Mutating a minibinder against the mRNA interferase EndoA

The target is the mRNA interferase EndoA from Eubacteriales, possibly one domain of it: MEMELKKYDIVIADFGEDEFAGEQAGVRPCVIIQNNTGNKHSCTTIVMALTTKIKKLRQPTHFLLIPGSDNGLRQESMVLGECIRQISKERIIGKIGSVENTDDRSEIKRVYNANFGED

The starting design is a 90-residue minibinder: MMALREFIEFLKREYGLTDPVEVGAHAVYYLWENRHAYSEEEHEAVRREVAELKRELAEALRAQGKTVEEVGLDRAFRILDRIVEEIVNQ

Structure prediction before any mutation:
Amino acid sequence: MEMELKKYDIVIADFGEDEFAGEQAGVRPCVIIQNNTGNKHSCTTIVMALTTKIKKLRQPTHFLLIPGSDNGLRQESMVLGECIRQISKERIIGKIGSVENTDDRSEIKRVYNANFGED
Amino acid sequence: MMALREFIEFLKREYGLTDPVEVGAHAVYYLWENRHAYSEEEHEAVRREVAELKRELAEALRAQGKTVEEVGLDRAFRILDRIVEEIVNQ
């Protein structure tokens, strides 16, 4: 498969079965957060998982992403800054869009930094 | 809940989405998200709809001179089949 991945792409990925409590499982949308040099040259990428189970709206690692023509989402989906995972590109079923909206990109960066950027 | 066929037609009509890989990704996610919403009476219909979708996407690729395998849609097809089996064996 010759899928070209870019940071901020929205992809559908298969995470498989849940073998351990709390890990993301099943089929879900993800946003690509790996830099594009890595996306071009690696067999893996780095994603934040999305969920339609909207809970804990005020948690600083969560961002409610609204469906848009750019991102390809069909339902409001929570970006989970605490659910960062390296995945094989083989888990990616296909791209459905890309986050082009600059405010949405800023919010994705914010939830990443809420999880990792404080010291 | 829309039936899968209705959802795929909605994507085509409202958004112009006809690319087989993109349609396949949407179909996998839609079927997964709605896998618990199928009644027993709907099991045969979902099998038929998935089979029809797979045929339509493969034919669209063939018209472009492409195979399912070369674009990675074969993986989407296997996942669709797995979800259907979960639905009918729930």

All structures and changes in binding described here are predicted, not measured.

1. After binder Tyr29 to Ile, the design is predicted to lose affinity relative to the start. On the binder's second helix, tyrosine lies against target Ile12, Arg28 and Pro29. Isoleucine trades Pro29 for target Val27, and binder Ala25 and Val28 each lose a contact. A flat ring probably covers this patch better than a short, branched side chain. Tyr29 stays.

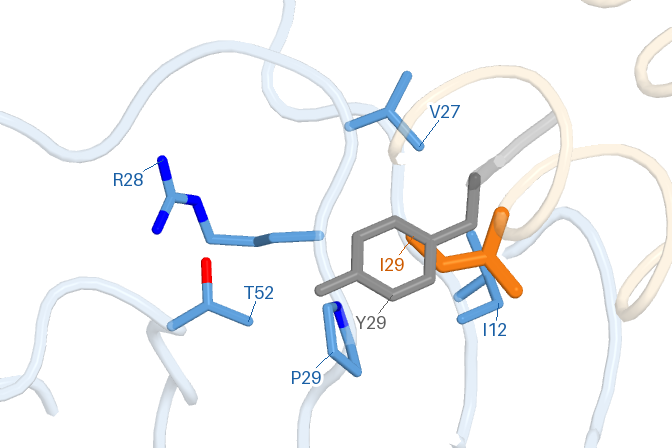
Tyr29 to Ile, with the old side chain in gray, the new one in orange, and target residues including Ile12, Val27, Arg28 and Pro29 in blue. Only one of the repeated predictions is pictured each time, with dashes for its possible hydrogen bonds; some don't hold up in repeat predictions, and the text doesn't count them.

2. Following Tyr15 to Trp, the binder is expected to hold the target more tightly. Tyrosine, on the first helix, meets only target Arg74, whereas tryptophan also reaches Gly68, Ser69 and Gly72 in the same loop. Such small residues leave the backbone accessible, which plausibly suits a broad indole ring. Binder His26 gains contact with Gly72 too. This candidate becomes the best design so far.

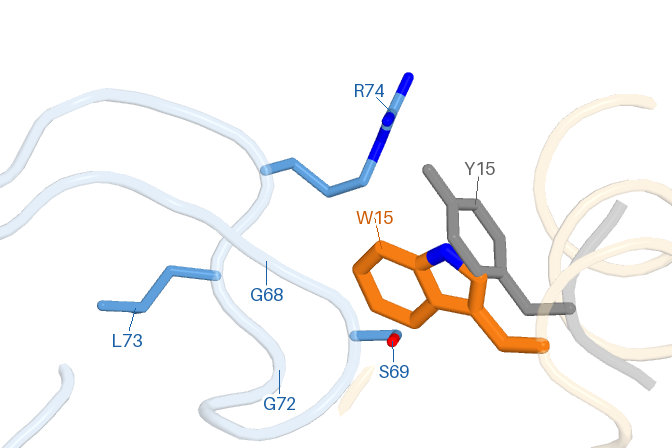
Tyr15 to Trp, beside target Gly68, Ser69, Gly72 and Arg74.

3. For binder Glu33 to Thr, the prediction is that binding worsens. Glutamate, on the second helix, hydrogen-bonds to target Thr52, while the shorter threonine only grazes target Gln75. Binder His26 gains a hydrogen bond, but Trp15, Glu22 and Ala25 each lose some packing. The loss of reach or of negative charge may be responsible. Glu33 is kept.

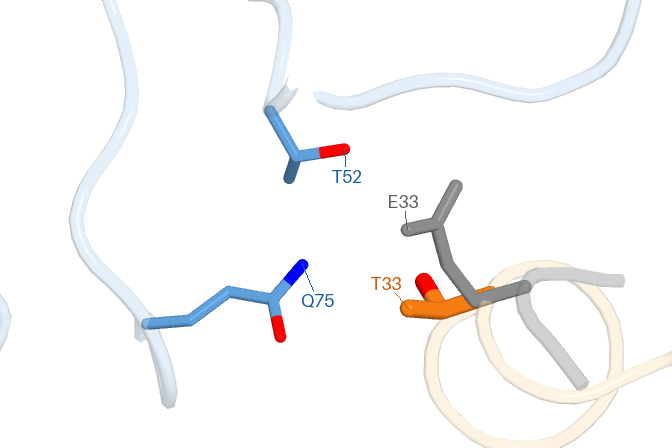
Glu33 to Thr, with target Thr52 and Gln75.

4. Looking at binder Arg82 to Lys, the computed verdict is neutral. Arginine, on the fourth helix, forms a salt bridge with target Asp14. Lysine keeps the charge but loses the bridge, and just brushes target Glu17. Either the bridge is worth little, or a new backbone hydrogen bond between binder Glu70 and target Met1 compensates. The mutation is not carried forward.

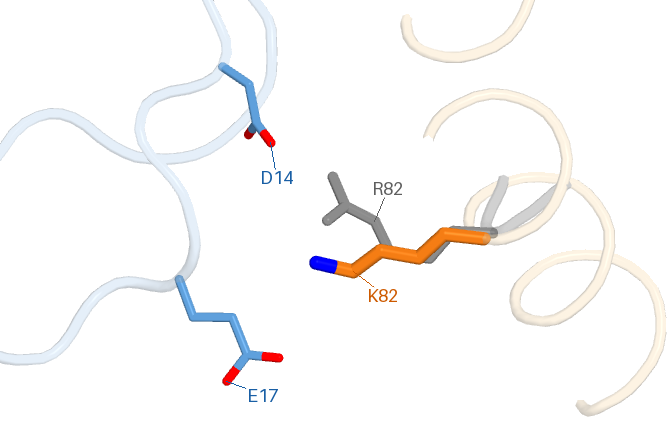
Arg82 to Lys, with target Asp14 and Glu17.

5. The predicted effect of binder Ala25 to Tyr on binding is strongly negative. Alanine's methyl group, on the second helix, sits against the target strand residues Ile12, Ile93 and Gly94. With tyrosine, no reliable bound arrangement emerges, so there are no new contacts to interpret. The likely reason is that the helix lies too close to the strands to admit a ring. Ala25 stays.

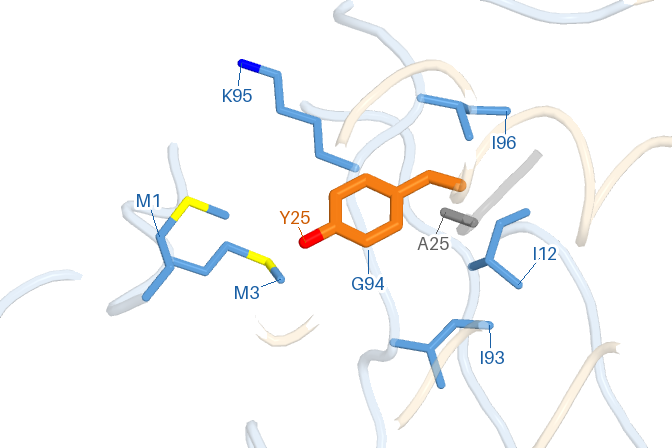
Ala25 to Tyr, with target residues including Ile12, Ile93 and Gly94.

6. The binder's Ile79 to Val mutant looks like an improvement in the model. Isoleucine, on the fourth helix, touches target Asp14 and Ile93. Valine, one carbon smaller, keeps only Ile93, and binder Glu22 eases away from target Ile96. Taking a nonpolar group away from a charged aspartate might help, but the contacts do not really explain the gain. Val79 joins Trp15 in the best design so far.

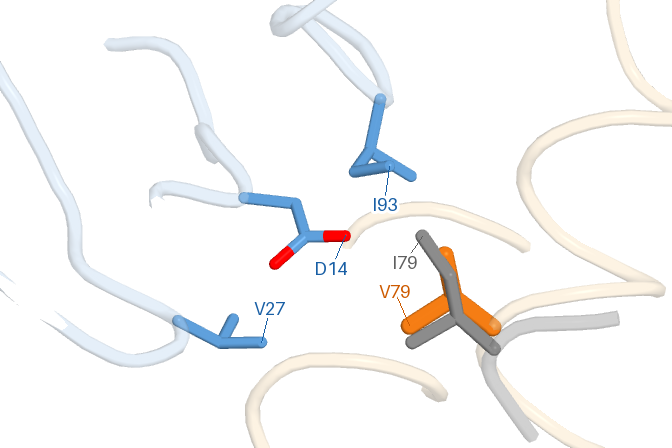
Ile79 to Val, with target Asp14, Val27 and Ile93.

7. After Glu22 to Met, the binder is predicted to gain affinity over the best design so far. Glutamate, on the second helix, hardly reaches target Lys95 and Ile96, whereas methionine settles against Ile96. A flexible, nonpolar chain is presumably a better neighbor for isoleucine than a carboxylate is. The gain comes despite some lost packing at binder Ala25 and Val28, and Met22 is carried forward.

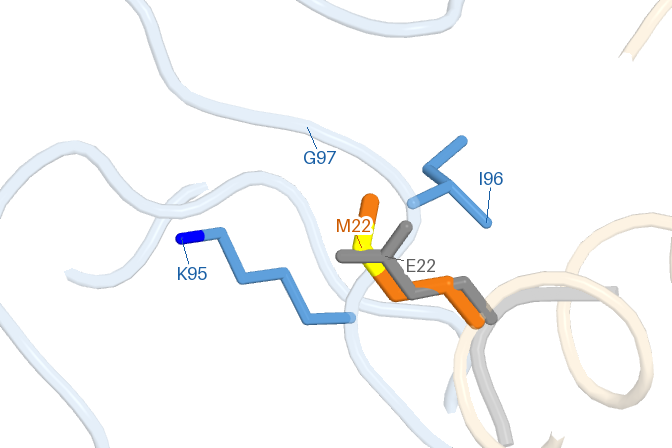
Glu22 to Met, with target Lys95, Ile96 and Gly97.

8. Following Val71 to Ile, the binder is expected to bind about as tightly as the best design so far. This loop position only skims target Met1 with either side chain, so the extra carbon seems to find nothing useful to cover. Val71 remains.

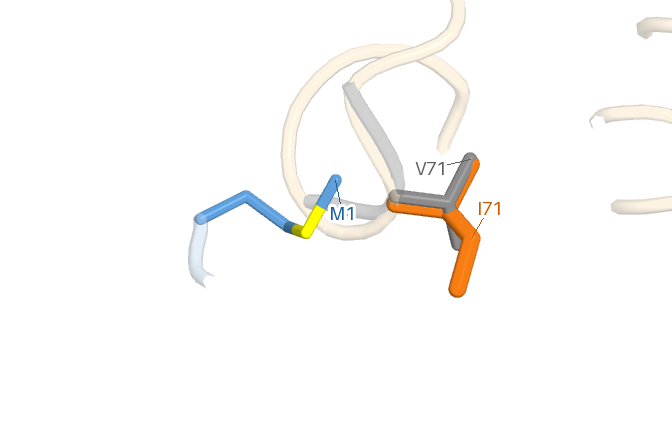
Val71 to Ile, with target Met1.

9. With binder Glu33 to Ala, modelled binding worsens. By now glutamate makes only glancing contact with target Thr52 and Gln75, and alanine makes none that lasts. So small a difference hardly explains the result. Since both threonine and alanine remove a negative charge, longer-range attraction, perhaps to target Arg74, may matter. Glu33 is again kept.

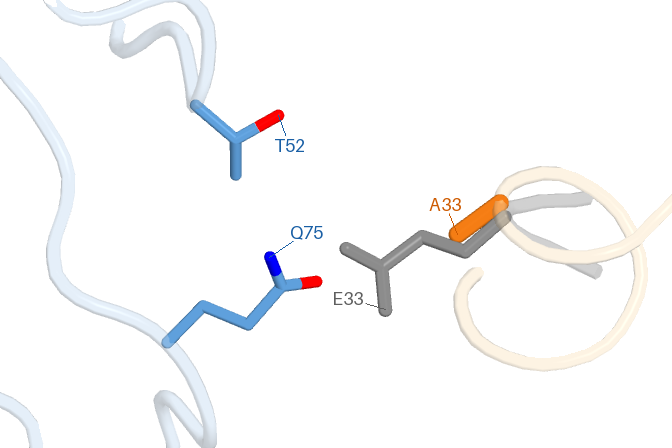
Glu33 to Ala, with target Thr52 and Gln75.

10. Looking at binder His26 to Arg, the predicted verdict is strongly unfavorable. Histidine, on the second helix, rests against target Gly72 and Ile96 and hydrogen-bonds to the Ile96 backbone. Arginine keeps all of this and adds a bond to the Gly72 backbone, while binder Ala25 and Val28 regain packing. However, binder Trp15 loses target Gly68 and Ser69. The long, charged side chain may disturb the tryptophan or be costly to bury, so an extra hydrogen bond is no guarantee of a gain. His26 stays.

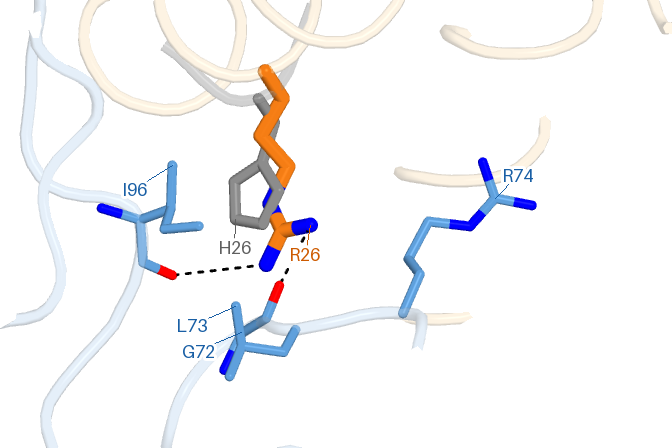
His26 to Arg, with target Gly72, Leu73, Arg74 and Ile96.

11. The computed effect of binder Arg82 to Pro on binding is neutral. Proline makes no lasting contact with the target, so the salt bridge to Asp14 goes, and binder Arg75 also lets go of target Glu90. Proline usually strains a helix, and its being tolerated suggests that these polar contacts of the fourth helix contribute little. Arg82 is retained.

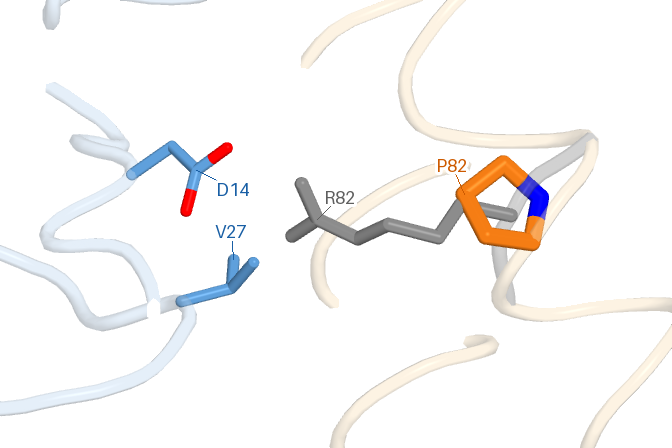
Arg82 to Pro, with target Asp14 and Val27.

12. The binder's Arg82 to Glu mutant looks like a wash in the prediction. Reversing the charge removes the bridge to target Asp14 and leaves this position without a steady partner. Elsewhere, binder Glu33 gains a salt bridge with target Arg74, which may offset a loss. Still, three very different replacements now tie with arginine, so the Asp14 bridge appears dispensable. The best design so far is unchanged.

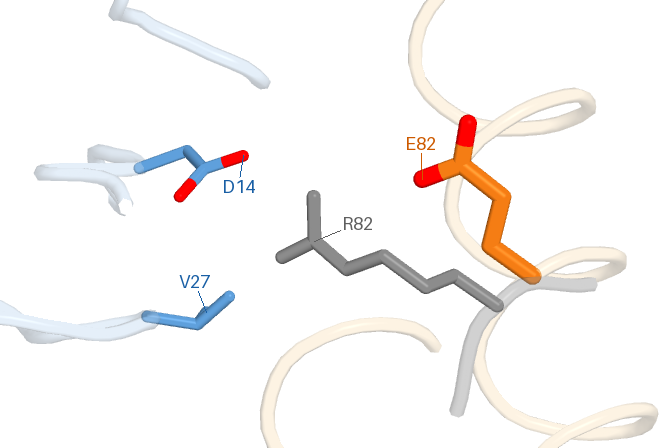
Arg82 to Glu, with target Asp14 and Val27.

13. After His26 to Phe, the binder shows a large predicted loss in affinity. Phenylalanine still lies against target Gly72 and Ile96, but its ring cannot hydrogen-bond to the Ile96 backbone. Binder Tyr29 picks up Ile96, while Trp15 loses target Gly68 and Arg75 loses its hydrogen bond to target Glu90. Arginine keeps the Ile96 bond and also fares badly, so histidine's advantage probably lies in being both compact and polar while leaving Trp15 undisturbed. His26 is kept.

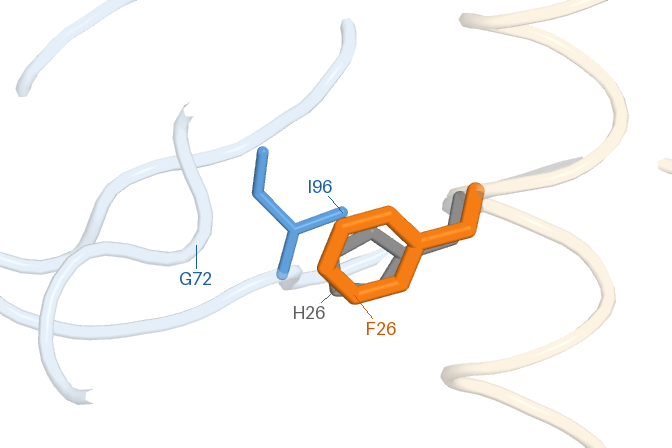
His26 to Phe, with target Gly72 and Ile96.

14. Following Trp32 to Phe, the binder is expected to hold the target about as tightly as before. Both rings, on the second helix, cover target Gly26 and Val27, but only tryptophan donates a hydrogen bond to the Val27 backbone. Binder Ala25 also regains target Ile93. Aromatic packing seems to count for more here than the hydrogen bond. Trp32 remains.

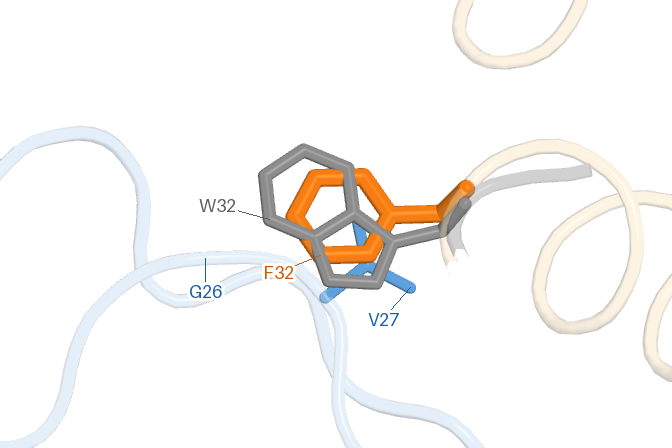
Trp32 to Phe, with target Gly26 and Val27.

15. For binder Glu70 to Arg, the prediction is that binding holds. This loop glutamate only brushes target Met1 and Glu2, while arginine lies against Glu2. The charges now match better, but no salt bridge appears, and the end of the target chain may be too mobile to reward the contact. Glu70 stays.

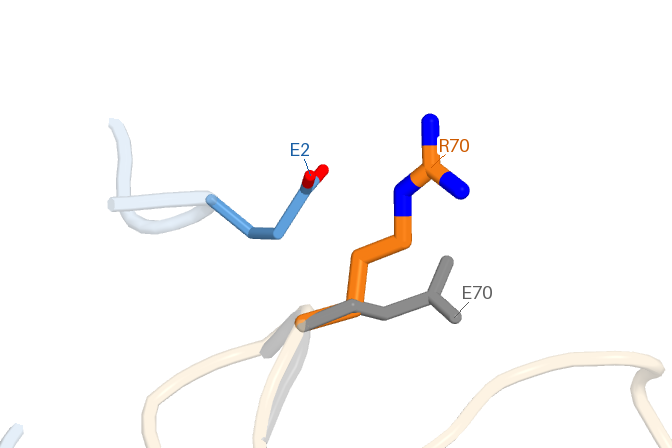
Glu70 to Arg, with target Glu2.

16. Looking at binder Trp15 to Tyr, the computed verdict is strongly unfavorable. The restored tyrosine hydrogen-bonds to target Arg74 but gives up the packing across Gly68, Ser69, Gly72 and Arg74. Binder His26 also loses its bond to the backbone of target Ile96. This agrees with candidate 2 and suggests that Trp15 and His26 help seat each other. Trp15 is kept.

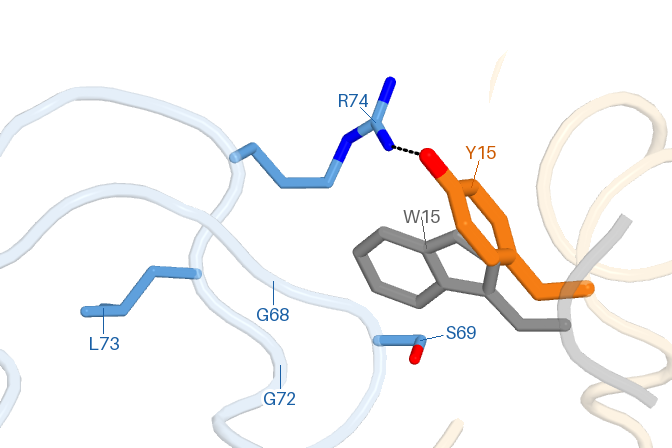
Trp15 to Tyr, beside target Gly68, Ser69, Gly72 and Arg74.

The best design overall is candidate 7, which carries Tyr15 to Trp, Ile79 to Val and Glu22 to Met. It is predicted to bind far better than the start, and its interface is modelled with confidence.

Its sequence is: MMALREFIEFLKREWGLTDPVMVGAHAVYYLWENRHAYSEEEHEAVRREVAELKRELAEALRAQGKTVEEVGLDRAFRVLDRIVEEIVNQ

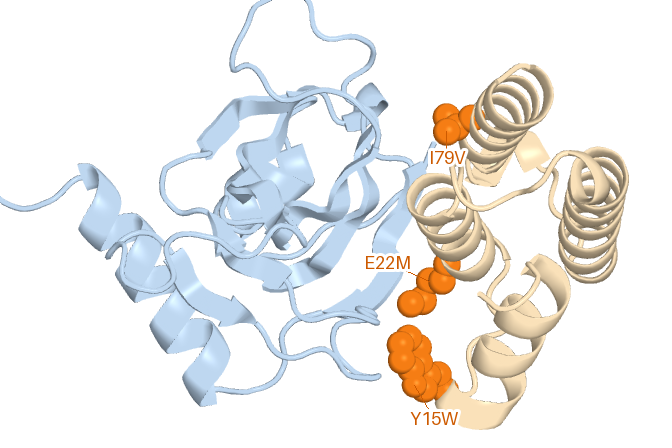
The whole final complex, with the target in pale blue, the binder in pale orange, and the side chains that differ from the start as orange spheres.

The predictions favor a binder that fits closely over the target's loop from Gly68 to Arg74 and its strand from Ile93 to Ile96. On the binder, that means a broad tryptophan ring at 15, a compact, hydrogen-bonding histidine at 26, a nonpolar methionine at 22 and a small alanine at 25. They also favor tyrosine at 29 against target Ile12 and Pro29, either tryptophan or phenylalanine at 32 against target Gly26 and Val27, glutamate at 33, and valine over isoleucine at 79. Binder Phe7, Val28 and Arg75 also touch the target, but their preferences are untested.

The largest predicted losses, and so the main things to avoid, come from a bulky ring at binder position 25, arginine or phenylalanine at 26, and a return to tyrosine at 15. Isoleucine at 29 and small, uncharged residues at 33 are also disfavored. The mutations tried at 70, 71 and 82 make little difference to modelled binding, even when they remove a salt bridge.